# Editing a minibinder against a Saccharothrix DUF2795 domain-containing protein

Our target is a DUF2795 domain-containing protein from Saccharothrix: MPEPTVRDHLRDCLAEVAFPASRNTLLDAAIGHGDPTAVQALREIPKRDYADLSAVFAAVSAEDPGA

Our starting minibinder is: SPREEAREYAKILIRLAETFERLVAGDPEIDEDDVEIAKRIIDAFIFLLRQKGLGEDADKVEREASREISRAVRESGSSAEVYRAVIEILKQYL

Computed backbone of the complex, before any changes:
């Protein structure tokens, strides 16, 4: 079975979030779930409002350059 | 019971904070994002305490967190020590 991706963690933690949402709102949701993978990903994205979950995914992908 | 539920949540938040303490352990500098995350971890616990009708406990945790996080920032200058301050506060609730 495939391992949960960062996107899987984010989708789970952010399922109840009302968008648009600030980065702090997203962090609060992930922290509330106690999910370090989600919190780590959200720590790296810009402090701004996100229109929807897809925008969060795009920002997370942009901040994960590989090395 | 409300208090047992709060204790179990404290354990979850301790593990989260320990993960980040380990993640940043090699960094000699404090990062504002770590201070913010540490504050939000303890705020999540405070929120749960208030929701469970443990407002006096929540007020105590809030005062201790304000003091101890500020002290860690001022005195240690490392993100790991900021997470450690949160961990030690949560452990007192166990």
């Amino acid at each position: 079975m495939p391992e949960p991706t960062v996107r899987d963690h984010l989708r789970d933690c952010l399922a109840e979030v009302a968008f648009p949402a600030s980065r702090n709102t997203l962090l609060d949701a992930a922290i509330g779930h106690g999910d370090p993978t989600a919190v780590q990903a959200l720590r790296e994205i810009p402090k701004r409002d996100y229109a929807d979950l897809s925008a969060v995914f795009a920002a997370v992908s942009a901040e994960d350059p590989g090395a | 019971s409300p208090r047992e539920e709060a204790r179990e949540y404290a354990k979850i938040l301790i593990r989260l904070a320990e993960t980040f303490e380990r993640l940043v352990a090699g960094d000699p500098e404090i990062d504002e994002d770590d201070v913010e995350i540490a504050k939000r971890i303890i705020d999540a616990f405070i929120f749960l305490l208030r929701q469970k009708g443990l407002g006096e406990d929540a007020d105590k945790v809030e005062r201790e967190a304000s003091r101890e996080i500020s002290r860690a920032v001022r005195e240690s200058g490392s993100s790991a020590e900021v997470y450690r301050a949160v961990i030690e506060i949560l452990k007192q609730y166990l």

Every structure and binding change here is a computational prediction, not an experimental observation.

## Leucine in place of Ile37, threonine in place of Arg40

We begin on the binder's second helix. Ile37 rests against target Arg43, while Arg40 meets target Asn24 and forms a salt bridge with target Asp28. This mutant's predicted grip is no tighter or looser than before, so the starting design remains our baseline.

Leu37 touches target Val39 and Arg43, and Thr40 touches target Ile31. The Asp28 bridge goes, but binder Glu36 gains one with target Lys47. Among these and other shifts, gains may offset losses.

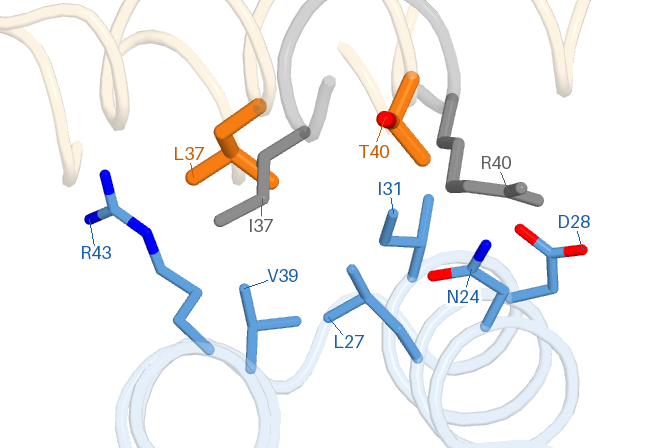
Leucine in place of Ile37 and threonine in place of Arg40 near target Asp28, Ile31, Val39 and Arg43, with old side chains gray, new ones orange and target residues blue. The close-ups each come from a single predicted structure, whose polar contacts are dashed; some don't hold up in repeat predictions, and the text doesn't count them.

## Serine in place of Leu16, glutamate in place of Asp34, methionine in place of Ala44

On the binder's first helix, Leu16 lies against target Ile31, Gly34, Pro36 and Val39. Asp34 pairs with target Arg43, and Ala44 grazes target Ile31. Judged against the baseline, the modelled hold is far looser.

Glu34 keeps the salt bridge, and Met44 reaches target Asp28 and Ile31. But Ser16 offers only a hydrogen bond to that isoleucine's backbone. Leaving the nonpolar patch uncovered is the likeliest cost.

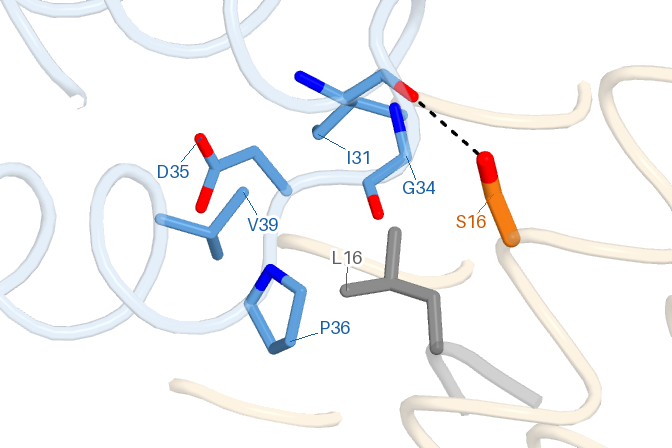
Serine in place of Leu16, beside target Ile31, Gly34, Pro36 and Val39.

## Phenylalanine in place of Leu13, tryptophan in place of Phe20, tyrosine in place of Asp33

Binder Leu13 skims target Ile31, Phe20 covers target Pro36, Val39 and Gln40, and Asp33 bridges to target Arg23. The model says these edits greatly weaken the interface.

It cannot place this mutant reliably, so we have no contacts to read. Added bulk and the lost charge are both suspects.

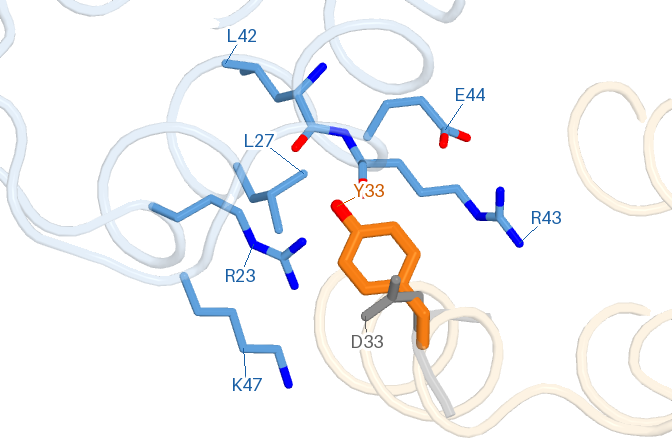
Tyrosine in place of Asp33, laid onto the baseline pose near target Arg23, Arg43 and Lys47.

## Isoleucine in place of Leu16, arginine in place of Phe20, aspartate in place of Glu36

Binder Leu16 and Phe20 share the patch around target Pro36 and Val39, while Glu36 brushes target Asn24. Predicted engagement fades sharply.

Again, no trustworthy arrangement emerges. Arginine would bring charge onto nonpolar surface, and isoleucine's branching may fit poorly, but we cannot separate the effects.

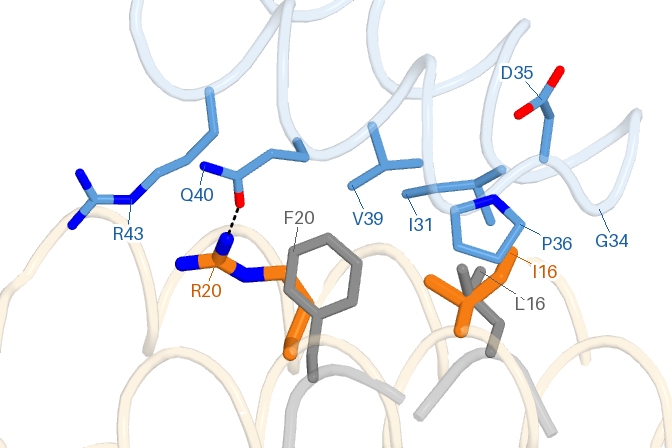
Isoleucine in place of Leu16 and arginine in place of Phe20, near target Ile31, Pro36, Val39 and Gln40.

## Serine in place of Asp31, leucine in place of Glu64

Asp31, in a binder loop, forms a salt bridge with target Arg43. Glu64, on the third helix, has no lasting target contact. The predicted grip is tighter than before, and this mutant becomes the baseline.

Ser31 only grazes the arginine, and Leu64 stays off the interface. The contacts don't explain the gain, though that bridge appears dispensable.

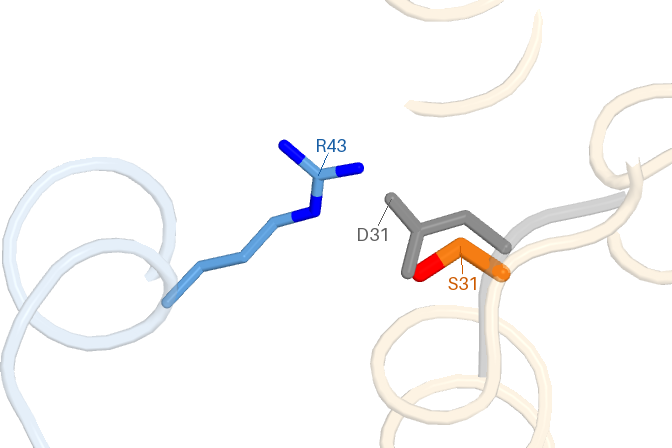
Serine in place of Asp31, beside target Arg43.

## Alanine in place of Tyr9, aspartate in place of Glu81

Binder Tyr9 hydrogen-bonds to the backbone of target Gly32, while Glu81, on the fourth helix, is off the interface. Against the baseline, the computed hold is looser, so we keep neither edit.

Neither new residue engages the target steadily. Removing tyrosine's large side chain from the interface is the more plausible cause, although it isn't tested alone.

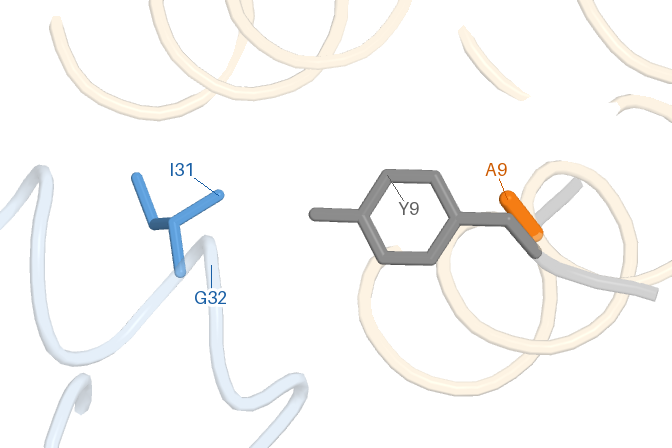
Alanine in place of Tyr9, near target Ile31 and Gly32.

## Histidine in place of Thr19, valine in place of Asp57

Binder Thr19 leans on target Pro36, and Asp57, on the third helix, makes no steady contact. The model says this pair strengthens the interface, and we carry both forward.

His19 keeps the proline contact and adds a hydrogen bond to target Gln40, while binder Phe20 lets go of the proline. Val57 remains off the interface. Histidine may fit this edge well, but we cannot credit either edit alone.

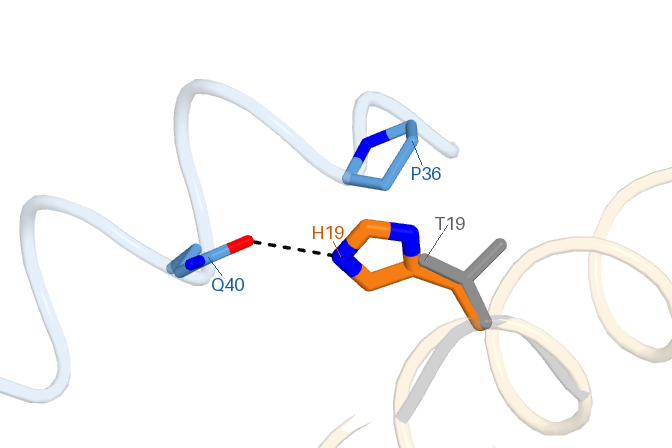
Histidine in place of Thr19, with target Pro36 and Gln40.

## Glutamine in place of Ile12, threonine in place of Asp34

Binder Ile12 just brushes target Gly34, and Asp34 pairs with target Arg43. Engagement is predicted to fall steeply.

Gln12 hydrogen-bonds to the backbone of target Gly32, but Thr34 finds no partner. Binder His19 and Leu23 also lose their links to target Gln40. Without the acid holding Arg43, this side of the interface probably loosens.

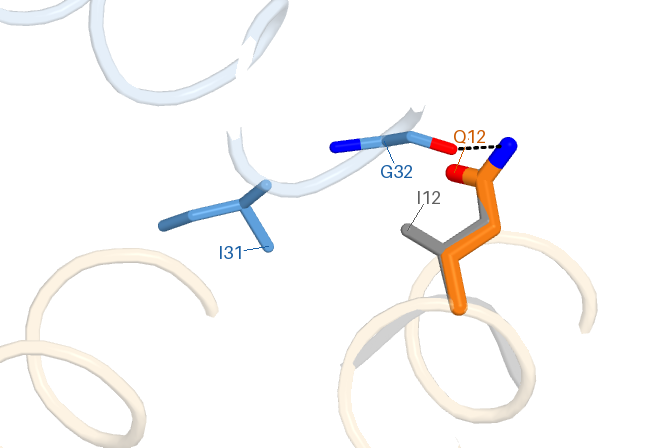
Glutamine in place of Ile12 near target Ile31 and Gly32, with the old binder laid onto the new pose.

## Phenylalanine in place of Leu16, tyrosine in place of Phe20

Back to binder Leu16, on the nonpolar patch, and Phe20, now against target Val39, Gln40 and Arg43. This mutant's predicted grip is far looser than before.

Its placement is too uncertain to interpret. Both side chains grow, so crowding is a reasonable guess.

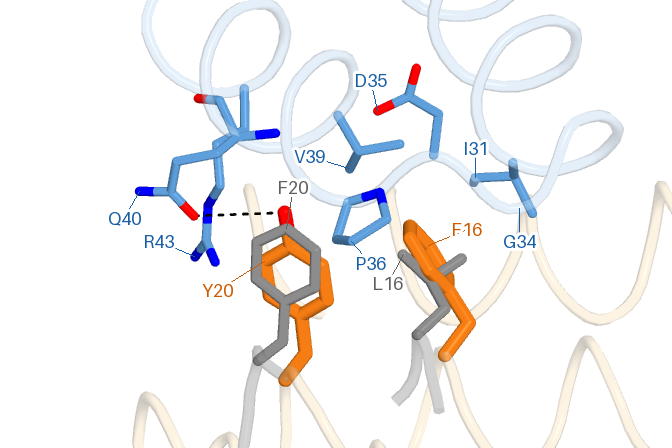
Phenylalanine in place of Leu16 and tyrosine in place of Phe20, near target Ile31, Pro36, Val39 and Arg43.

## Arginine in place of Ile12, arginine in place of Leu23, glycine in place of Ala65

Binder Ile12 skims target Gly34, Leu23 rests on target Gln40, and Ala65 sits off the interface in the third helix. Judged against the baseline, the modelled hold is much looser.

We get no dependable complex. Positive charge near target Arg43 could be unwelcome, and glycine can destabilize a helix.

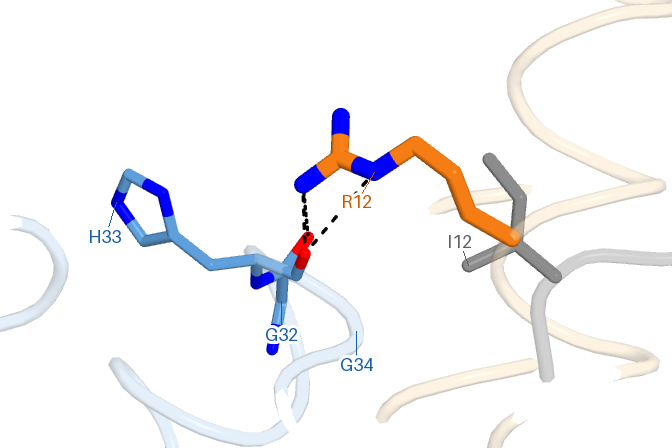
Arginine in place of Ile12, near target Gly32, His33 and Gly34.

## Valine in place of His19, methionine in place of Glu36

Binder His19 contacts target Pro36 and Gln40, and Glu36 now hydrogen-bonds to target Asn24. The model says these edits leave the interface about as strong, so the baseline stands.

Val19 keeps only the proline contact, and Met36 settles against target Leu27. Either the lost hydrogen bonds matter little, or the new nonpolar contact compensates.

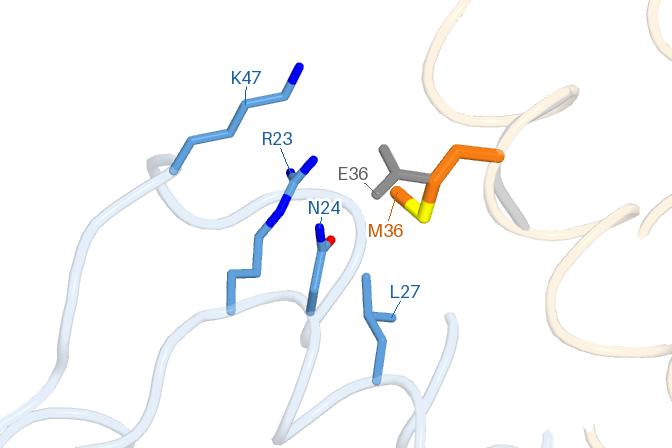
Methionine in place of Glu36, near target Asn24 and Leu27.

## Glutamine in place of Ile12, arginine in place of Glu75

Binder Ile12 lightly touches target Gly34, while Glu75 has no steady target partner. Predicted engagement remains level, and we keep the baseline.

Gln12 lies against target Gly34 and bonds to the backbone of target Gly32, which binder Tyr9 releases. Arg75 stays off the interface. Since glutamine is tolerated here, the earlier drop probably came from threonine in place of Asp34.

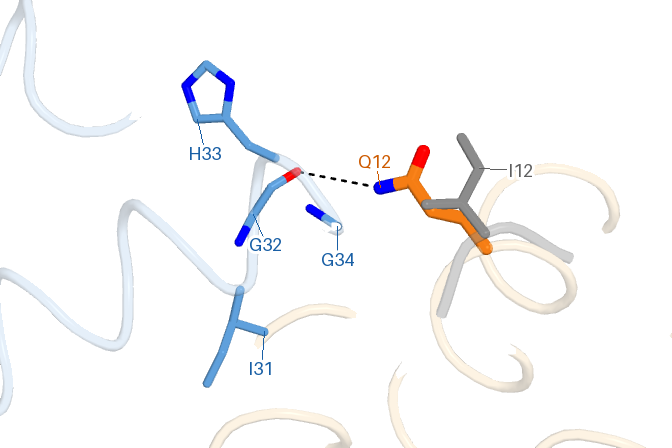
Glutamine in place of Ile12, beside target Gly32 and Gly34.

## Methionine in place of Phe20, glutamine in place of Glu36, lysine in place of Arg40

Binder Phe20 touches target Val39, Gln40 and Arg43. Glu36 and Arg40 both meet target Asn24, and Arg40 bridges to target Asp28. The computed grip is tighter than before, giving us a new baseline.

Met20 keeps just the valine contact, and Gln36 disengages. Lys40 preserves the bridge while lying along target Asn24, Leu27, Asp28 and Ile31, and binder Ile37 also reaches Leu27. Better coverage of this helix may explain the gain, though the edits come together.

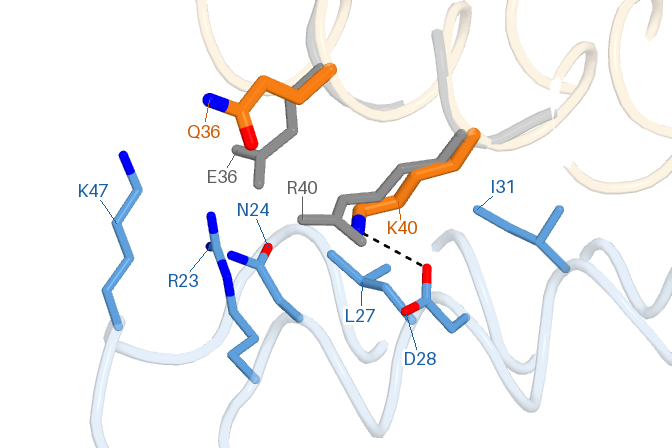
Lysine in place of Arg40 and glutamine in place of Glu36, near target Asn24, Leu27, Asp28 and Ile31.

## Valine in place of Leu13, serine in place of His19

Binder Leu13 grazes target Ile31, and His19 contacts target Pro36 and Gln40. The predicted hold is neither firmer nor looser, so the baseline is unchanged.

Val13 is similarly peripheral. Ser19 keeps the proline contact and hydrogen-bonds to Gln40, which binder Met20 now touches too. A small residue apparently suffices here.

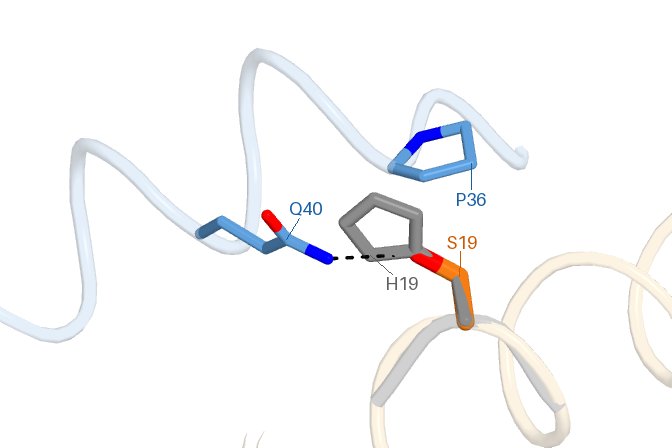
Serine in place of His19, with target Pro36 and Gln40.

## Glutamine in place of Leu23, valine in place of Asp34, leucine in place of Ile37

Binder Leu23 rests on target Gln40, Asp34 pairs with target Arg43, and Ile37 touches target Leu27 and Arg43. The model says these edits severely weaken the interface.

The binder docks differently, with Gln23 and Val34 disengaged and Leu37 against target Pro36. Leucine was tolerated earlier, so suspicion falls on the missing acid, perhaps compounded by losing Leu23.

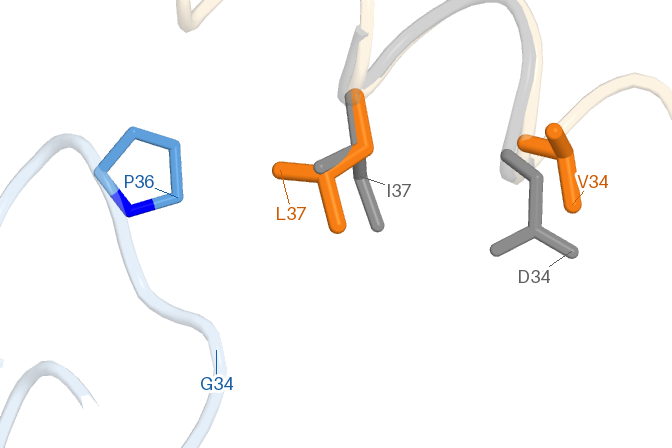
Leucine in place of Ile37 and valine in place of Asp34 near target Gly34 and Pro36, with the old binder laid onto the new pose.

## Tryptophan in place of His19, phenylalanine in place of Ile37

Binder His19 meets target Pro36 and Gln40, while Ile37 lies against target Leu27 and Arg43. Predicted engagement fades drastically.

Phe37 keeps the same partners, Trp19 retains only the proline, and binder Lys40 leaves target Asn24. These modest shifts hardly explain the drop, though larger rings may strain the fit.

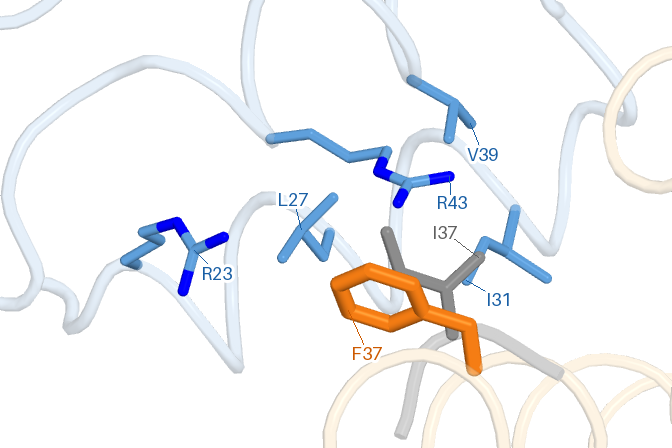
Phenylalanine in place of Ile37, near target Leu27, Val39 and Arg43.

## The resulting design

Our best design carries His19, Met20, Ser31, Gln36, Lys40, Val57 and Leu64. It is confidently modelled and predicted to bind far better than the start.

Its sequence is: SPREEAREYAKILIRLAEHMERLVAGDPEISEDDVQIAKKIIDAFIFLLRQKGLGEVADKVERLASREISRAVRESGSSAEVYRAVIEILKQYL

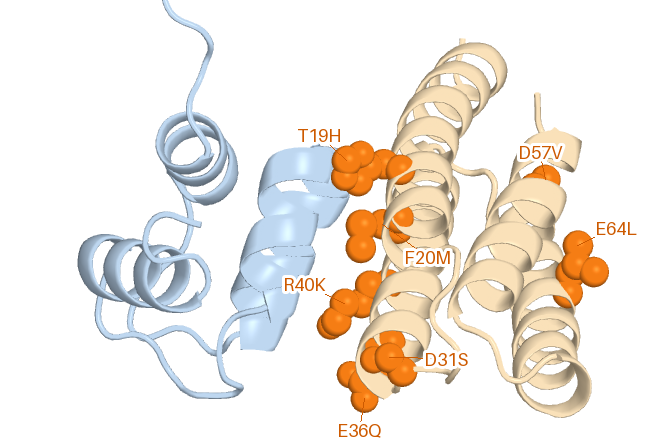
The whole final complex, target pale blue and binder pale orange, with side chains that differ from the start as orange spheres.

## What this target wants

The predictions favor medium-sized nonpolar side chains in the middle of the interface: binder Leu16 over target Ile31, Pro36 and Val39, Met20 on that valine, Ile37 against target Leu27 and Arg43, and Ile41 on target Ile31. Every mutant altering Leu16 fares badly, though always alongside other edits.

Around this core, they favor complementary charges: binder Asp34 for target Arg43, Asp33 for target Arg23 and Lys47, and Lys40 for target Asp28, with its carbon chain covering nearby nonpolar surface. At the edges, they favor keeping binder Tyr9 by target Gly32 and Leu23 on target Gln40. Binder position 19 is more permissive, accepting histidine, serine or valine against target Pro36.

What should we avoid? With the caution that edits come in groups, the predictions argue against removing the acid at binder position 34, making position 16 polar, putting arginine at 20 or 23, and adding larger aromatic rings at 16, 19, 20 or 37.